The target is a bacterial protein containing a GIY-YIG domain, and the sequence used here may be just one domain of it. Its site combines a stretch of β-strand with nearby helices and loop residues from both ends of the chain.

Target sequence: MWHVYILKTKNGKLYTGITKDLTRRMRQHNSGNGGRFTRAFGFKKLLYSEIQPTRSHALKRESQIKTWPRNKKLTLVSKSPHPRKNS

Starting nanobody (VHH): QVQLQESGGGLVQAGGSLRLSCAASGFTVSTYFMGWYRQAPGKEREFVAAIMLDGATLYADSVKGRFTISRDNAKNTVYLQMNSLKPEDTAVYYCAAGRFYYPDGKLYWGQGTQVTVSS

Computed backbone of the complex, before any changes:
Amino acid sequence: MWHVYILKTKNGKLYTGITKDLTRRMRQHNSGNGGRFTRAFGFKKLLYSEIQPTRSHALKRESQIKTWPRNKKLTLVSKSPHPRKNS
Amino acid sequence: QVQLQESGGGLVQAGGSLRLSCAASGFTVSTYFMGWYRQAPGKEREFVAAIMLDGATLYADSVKGRFTISRDNAKNTVYLQMNSLKPEDTAVYYCAAGRFYYPDGKLYWGQGTQVTVSS
């Protein structure tokens, strides 16, 4: 099972990615081992994730979300039933 | 508590149609990942179709163009319209629901409904 996610950097940028293990991937981002983007801008927090049934579907969804303007990404984040955060 | 109840399975001739229903309780279907999976005897459960939080739909290549997933928020129900059925579509069909923003990514499953397509 795959996850497509959106995270926020310390300087407020949004990053979209995919992973099979969301917990491990967030730990990698938090330790500076998540790749060039979050190493450069710092990991702040996970904003959104969704399940994708295959890697191919996850890649297509990631590519789609990456084309969205910031406000559309944030609209998706705000529609999620997120029990704990209002940042 | 999350519960899913499938219905609409049965025996149908090749080329025919069926409409599966998945009635949900304990959550609102428009706020979850909702999907259909199927399992034929001796095979692993495989993805069929899904509808995402923002309404985007996904299909397995084997059913694209023949199956349509939809949801009815007023009835808190998700449907799978299955057209041009083939014998290889014979399987138990399962409704699945998933929370987003949860690290474990677990799916909730219904009990399944049998679909049998005869030639």
């Amino acid at each position: 099972m795959w996850h497509v996610y959106i995270l926020k950097t310390k300087n407020g940028k949004l990053y979209t990615g995919i992973t099979k293990d969301l917990t491990r991937r967030m730990r990698q981002h938090n330790s500076g081992n998540g790749g060039r983007f979050t190493r450069a801008f710092g990991f702040k927090k996970l904003l959104y994730s969704e399940i994708q049934p295959t890697r191919s579907h996850a890649l297509k969804r990631e590519s789609q979300i990456k084309t969205w303007p910031r406000n559309k990404k944030l609209t998706l984040v705000s529609k999620s039933p997120h029990p704990r955060k209002n940042s | 508590q999350v519960q899913l109840q499938e219905s609409g399975g049965g025996l149908v001739q090749a080329g025919g149609s069926l409409r599966l229903s998945c009635a949900a309780s304990g959550f609102t279907v428009s706020t979850y990942f909702m999907g259909w999976y199927r399992q034929a005897p001796g095979k692993e459960r495989e993805f069929v179709a899904a509808i995402m939080l923002d309404g985007a739909t996904l299909y397995a290549d084997s059913v694209k163009g023949r199956f349509t997933i939809s949801r009815d928020n007023a009835k808190n129900t998700v449907y799978l319209q299955m057209n041009s059925l083939k014998p290889e579509d014979t399987a138990v069909y399962y409704c699945a629901a998933g929370r987003f923003y949860y690290p474990d990514g677990k799916l909730y499953w219904g009990q399944g409904t049998q679909v049998t397509v005869s030639s």

All structures and outcomes below are computed predictions, untested by experiment. Residues are numbered sequentially along each chain, not by an antibody scheme. Every mutation is in the binder, and each candidate is built on and compared with the reference, the best design so far.

The first candidate, with leucine in place of Phe100 in CDR3, has weaker predicted affinity for the target. The phenylalanine ring rests against target Glu50 and Pro81, whereas the leucine variant cannot be placed reliably on the target. The starting design remains the reference.

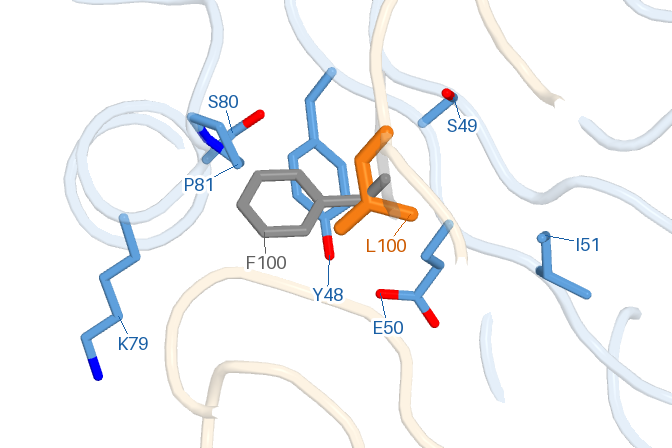
Leucine in place of Phe100 near target Glu50 and Pro81, with the old side chain gray, the new one orange and target residues blue. The close-ups each come from a single predicted structure, whose polar contacts are dashed; some don't hold up in repeat predictions, and the text doesn't count them.

Consider serine in place of Asp54 in CDR2, together with leucine in place of Gly98 in CDR3. Predicted affinity is lowered. Asp54 forms a salt bridge with target Arg61, and Gly98 grazes target Ile51. The variant's binding geometry is uncertain, and this pairing cannot apportion the loss.

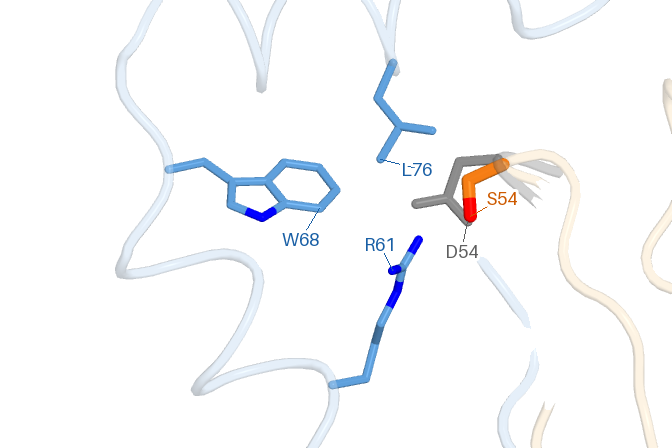
Serine in place of Asp54, overlaid on the earlier pose, with target Arg61, Trp68 and Leu76.

The consequence of lysine in place of Phe100 is weakened binding in the prediction. No dependable pose emerges, but a flexible, charged chain may be a poor substitute for the ring against target Pro81, even with the target's acidic Glu50 nearby.

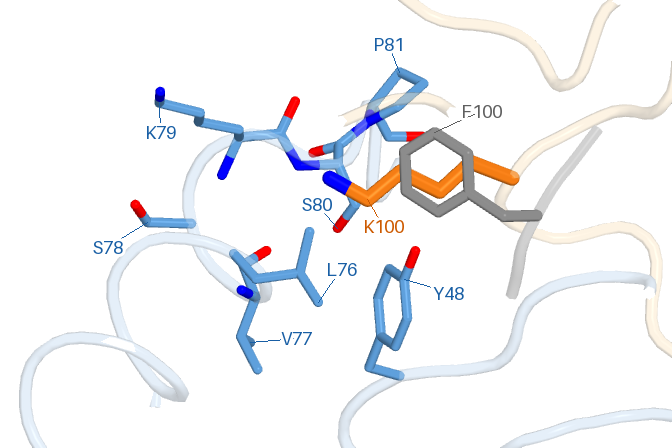
Lysine in place of Phe100, overlaid on the earlier pose, with target Lys79, Ser80 and Pro81.

Serine in place of Met52 in CDR2 weakens predicted affinity. Methionine lies against target Glu50, and the short, polar serine plausibly leaves that space unfilled, although its own contacts cannot be assigned.

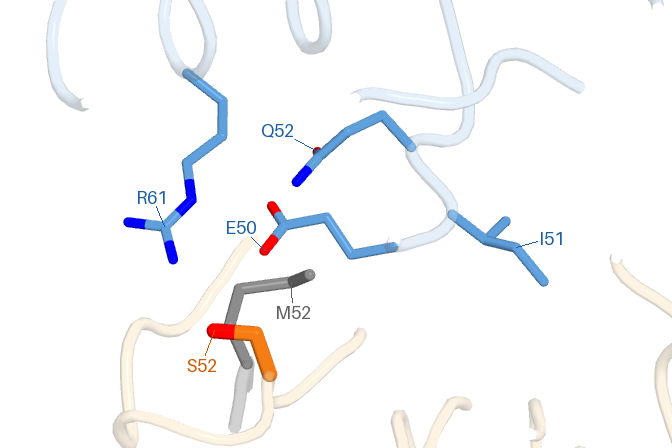
Serine in place of Met52, with target Glu50, Ile51, Gln52 and Arg61.

Consider arginine in place of Tyr59 in CDR2. Computed affinity is neither appreciably raised nor lowered. The backbone of Tyr59 hydrogen-bonds to target His57, which arginine only brushes, and binder Met52 also loses its packing against target Glu50. These contacts seem to have some latitude, and the reference keeps tyrosine.

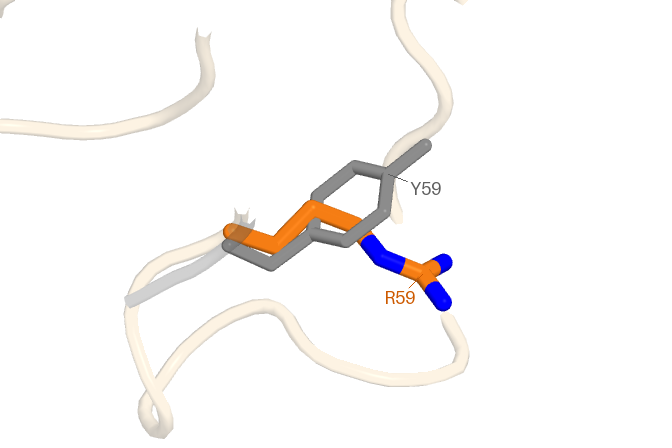
Arginine in place of Tyr59, with no target residue near enough to be drawn.

With isoleucine in place of Phe100, the predicted consequence is weakened binding. The ring's contacts with target Glu50 and Pro81 give way to an ill-defined complex. As with leucine, hydrophobic character alone appears insufficient here.

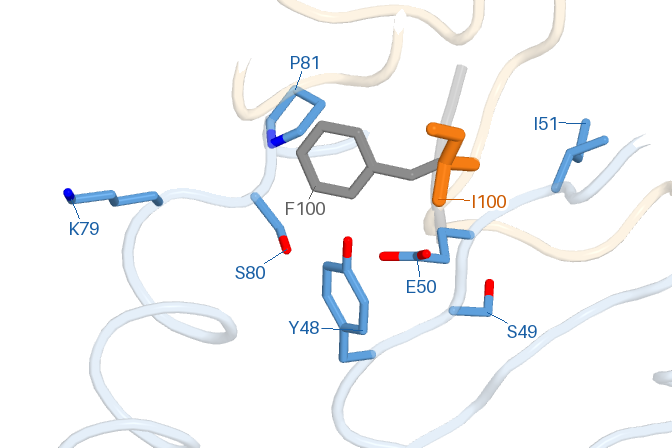
Isoleucine in place of Phe100, with target Glu50, Ser80 and Pro81.

Aspartate in place of Gly98 weakens modelled affinity. Glycine sits at the edge of contact with target Ile51, and the variant has no reliable pose. A carboxylate may be hard to accommodate beside that nonpolar side chain, or the loop may need glycine's backbone freedom.

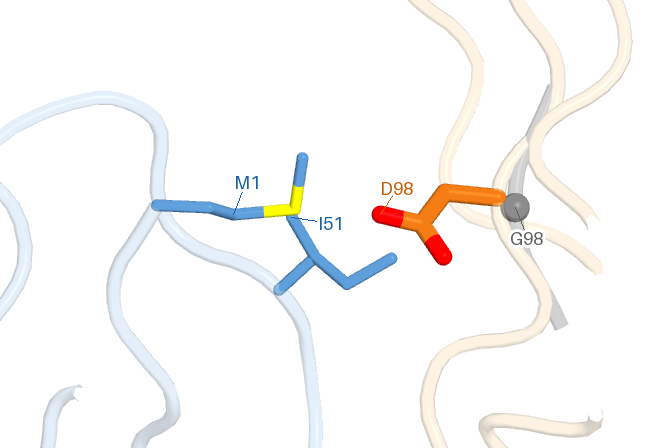
Aspartate in place of Gly98, overlaid on the earlier pose, with target Met1 and Ile51.

Consider glycine in place of Asp54. Relative to the reference, expected affinity is lowered. Removing the carboxylate rules out the salt bridge to target Arg61, and the binder's placement becomes uncertain. This single mutation suggests that the charge pair helps anchor CDR2.

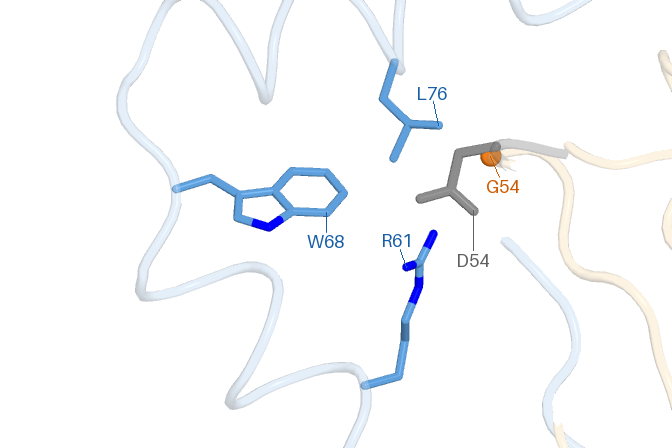
Glycine in place of Asp54, overlaid on the earlier pose, with target Arg61, Trp68 and Leu76.

Isoleucine in place of Thr31 in CDR1, combined with leucine in place of Phe100, results in weakened predicted binding. Both original residues touch target Pro81, and the new contacts are unresolved. Leucine was already unfavorable alone, so the result shows only that isoleucine does not rescue it.

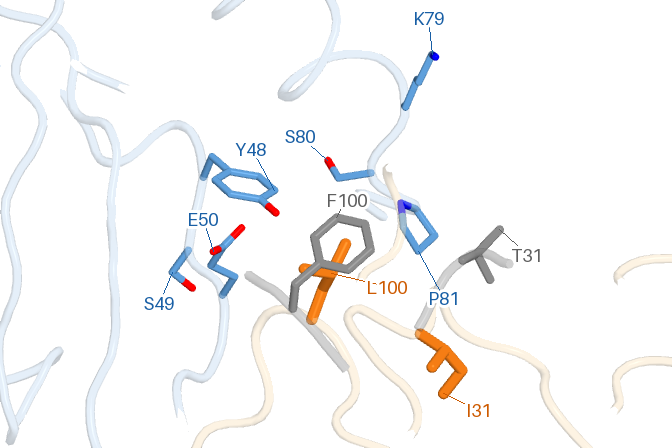
Isoleucine in place of Thr31 and leucine in place of Phe100, overlaid on the earlier pose, with target Glu50 and Pro81.

Leucine in place of Gly98, now on its own, weakens predicted affinity. Glycine's glancing contact with target Ile51 gives way to no convincing arrangement. Since nonpolar and acidic replacements both fare poorly, limited room or loop geometry is a likelier cause than charge.

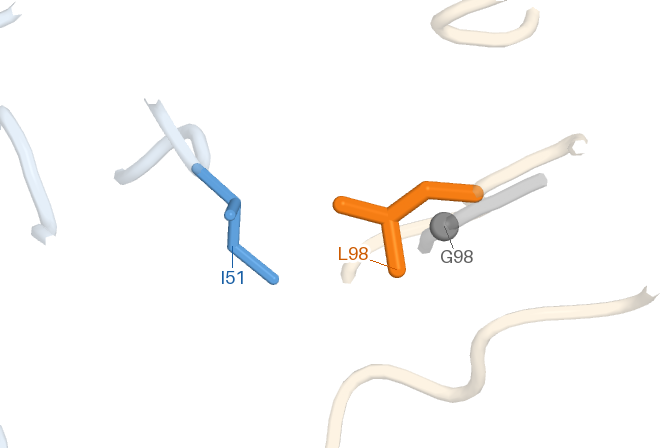
Leucine in place of Gly98, with target Ile51.

Consider threonine in place of Phe100. Predicted affinity is raised. The ring's packing against target Glu50 and Pro81 is exchanged for a hydrogen bond to target Ser80. A compact side chain with a hydroxyl may suit this loop in a way that leucine, isoleucine and lysine do not, compensating for the lost ring. This candidate becomes the reference.

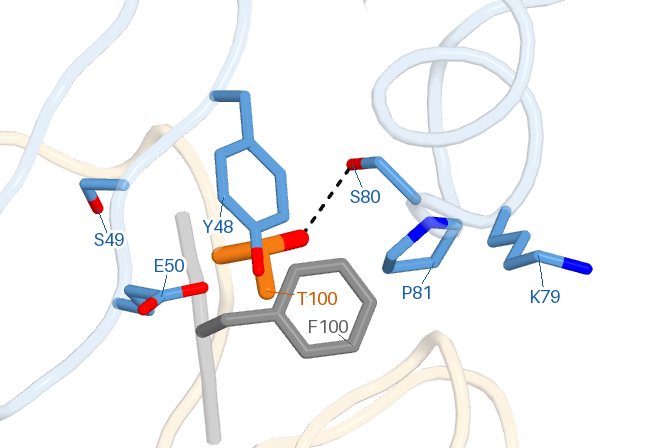
Threonine in place of Phe100, with target Glu50, Ser80 and Pro81.

The joint consequence of leucine in place of Met52 and aspartate in place of Gly105 in CDR3 is strengthened binding in the model. In the current reference, Met52 only skims target Glu50, Ile51, Gln52 and Arg61, whereas leucine settles against Arg61. Gly105 likewise skirts target Met1, His3 and Ile51, whereas aspartate packs against Met1. Both positions gain firmer contact, so neither can be credited alone, and both mutations are carried forward.

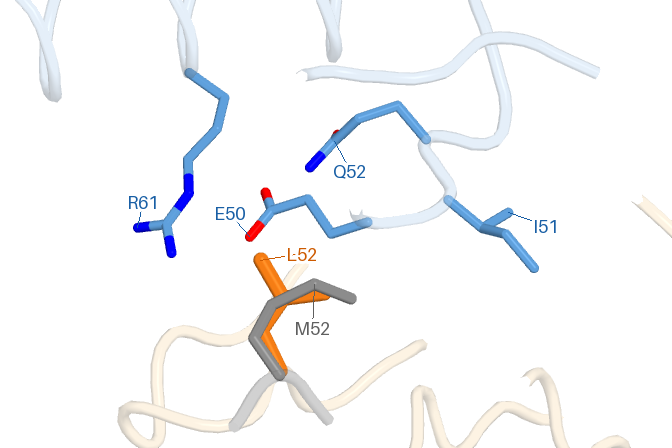
Leucine in place of Met52, with target Glu50, Ile51, Gln52 and Arg61.

Aspartate in place of Gly98, tried on this new reference, greatly weakens predicted affinity. Glycine still makes only marginal contact with target Ile51, and the variant again lacks a trustworthy pose. A residue can evidently matter while contributing little contact of its own.

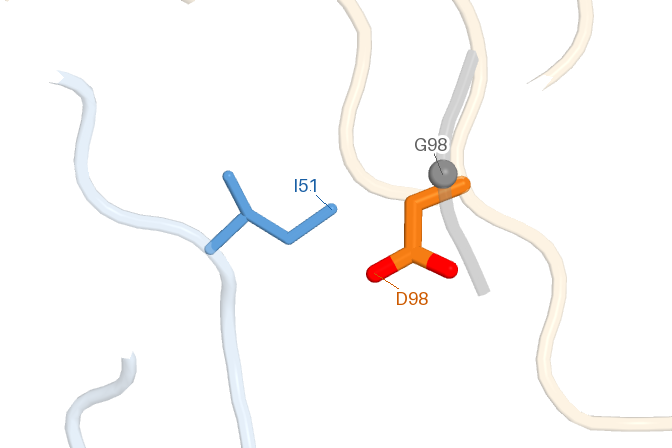
Aspartate in place of Gly98, overlaid on the earlier pose, with target Ile51.

Consider tyrosine in place of Thr31. Computed affinity stays about level. Either side chain leans on target Pro81. Elsewhere, binder framework residue Phe47 gains contact with target His57, and binder Asp54 with target Lys79, but the added contacts bring no clear benefit. Threonine is retained.

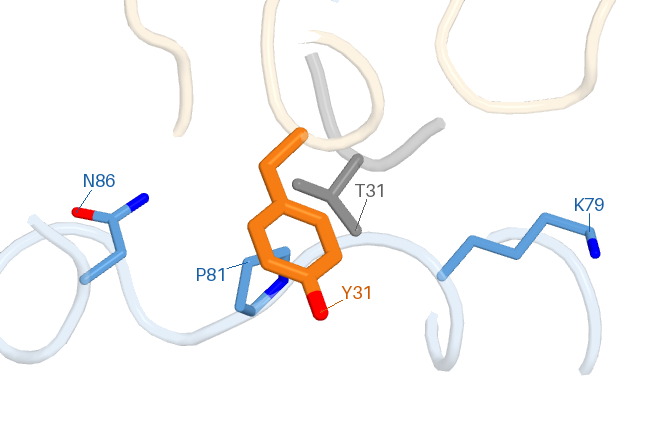
Tyrosine in place of Thr31, with target Lys79, Pro81 and Asn86.

The predicted consequence of glutamate in place of Leu53 in CDR2 is severely weakened binding. Leucine packs against target Lys79 and Ser80, while the glutamate variant cannot be positioned with confidence. Although a nearby lysine might seem to invite an acid, this spot probably favors nonpolar packing, including against the lysine's hydrocarbon stem.

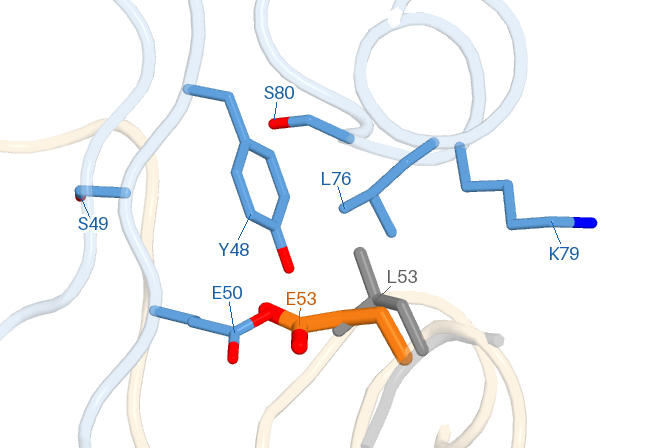
Glutamate in place of Leu53, overlaid on the earlier pose, with target Glu50, Leu76, Lys79 and Ser80.

Asparagine in place of Tyr101 in CDR3 improves predicted affinity. Tyrosine rests on target Leu47 and His82. Asparagine instead pairs backbone to backbone with target Ser49, and further hydrogen bonds link each residue's side chain to the other's backbone. It also hydrogen-bonds to target Ser80 and the backbone of target Pro81, and touches target Pro83. The small amide appears to tie the target's strand and C-terminal loop to CDR3.

Elsewhere, binder Phe47 gains packing against target His57, binder Asp54 loses contact with target Leu76, and binder Thr100 gives up its bond to target Ser80. The mutation joins the reference.

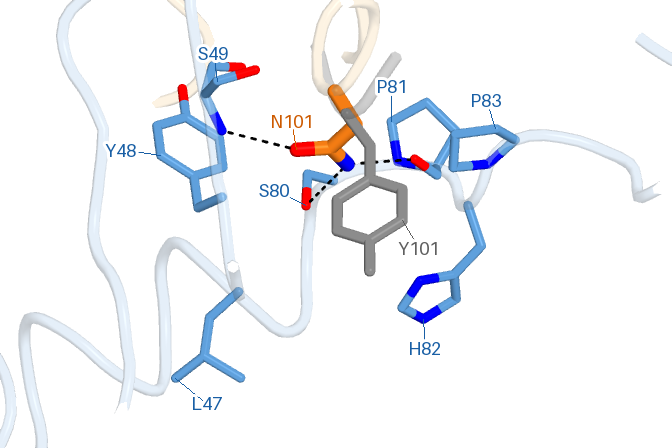
Asparagine in place of Tyr101, with target Leu47, Ser49, Ser80, Pro81, His82 and Pro83.

Consider valine in place of Leu53. Relative to the reference, modelled affinity is raised. Leucine by now packs only against target Ser80, whereas valine meets target Leu76 and Lys79, and binder Asp54 regains its contact with Leu76. The shorter side chain may seat CDR2 better on this helix while keeping the nonpolar character that glutamate lacks. Valine is carried forward.

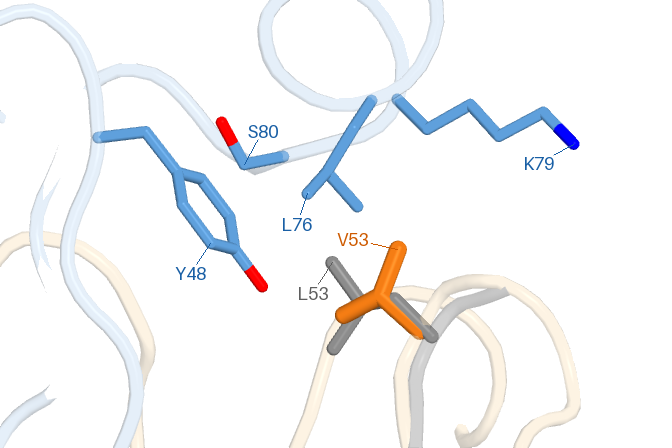
Valine in place of Leu53, with target Tyr48, Leu76, Lys79 and Ser80.

The consequence of restoring tyrosine in place of Asn101 is much weaker predicted binding. Asparagine's hydrogen bonds with target Ser49, Ser80 and Pro81, and its packing against target Tyr48, are replaced by ring contacts with target His82 and Pro83. Binder Thr100 picks up bonds to target Ser49 and Ser80, apparently without making up the difference. Binder Phe47 and Tyr59 also lose their hold on target His57, as does binder Tyr102 on target Pro83, suggesting that the bulky ring disturbs the wider interface. Asparagine stays.

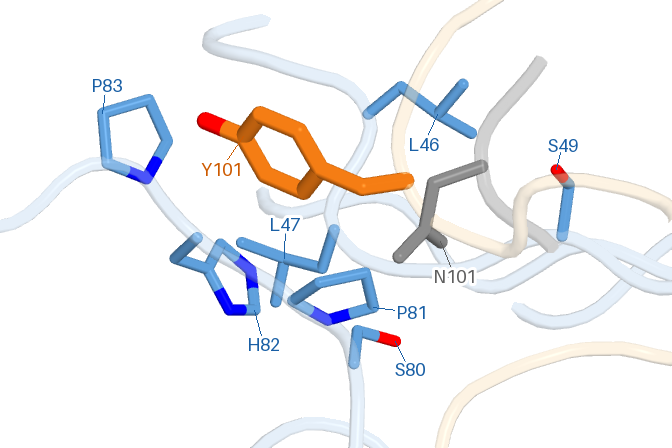
Tyrosine in place of Asn101, with target Ser49, Ser80, Pro81, His82 and Pro83.

The best design overall carries leucine in place of Met52, valine in place of Leu53, threonine in place of Phe100, asparagine in place of Tyr101 and aspartate in place of Gly105. It is predicted to bind far better than the start, and its interface is modelled with confidence.

Final sequence: QVQLQESGGGLVQAGGSLRLSCAASGFTVSTYFMGWYRQAPGKEREFVAAILVDGATLYADSVKGRFTISRDNAKNTVYLQMNSLKPEDTAVYYCAAGRTNYPDDKLYWGQGTQVTVSS

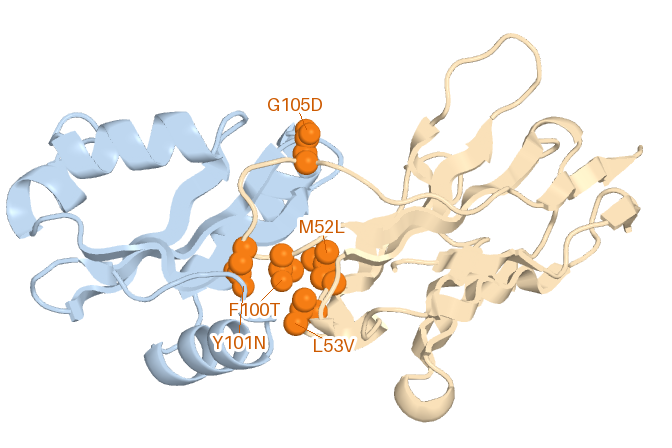
The final complex, with the target pale blue, the binder pale orange and side chains that differ from the start as orange spheres.

Against this target, the predictions favor a CDR3 with compact polar side chains. Binder Asn101 is central, hydrogen-bonding to target Ser49, Ser80 and Pro81. Threonine is the preferred residue of those tried at binder position 100, although its own hydrogen bond does not persist in the final complex. Further along the loop, binder Asp104 hydrogen-bonds through its backbone to target His3, while binder Asp105 and Leu107 engage target Met1.

In CDR2, the predictions favor an acid at position 54 to pair with target Arg61, a nonpolar residue such as leucine at 52 beside that arginine, and a small hydrophobic residue at 53 against target Leu76 and Lys79. Binder Phe47 and Leu58, never varied, cover target Pro53 and His57, and binder positions 31 and 59 each tolerate the one substitution tried alone. The binder changes to avoid, on these predictions, are adding a side chain at Gly98, removing the charge at 54, and placing serine at 52, glutamate at 53, leucine, isoleucine or lysine at 100, or tyrosine at 101.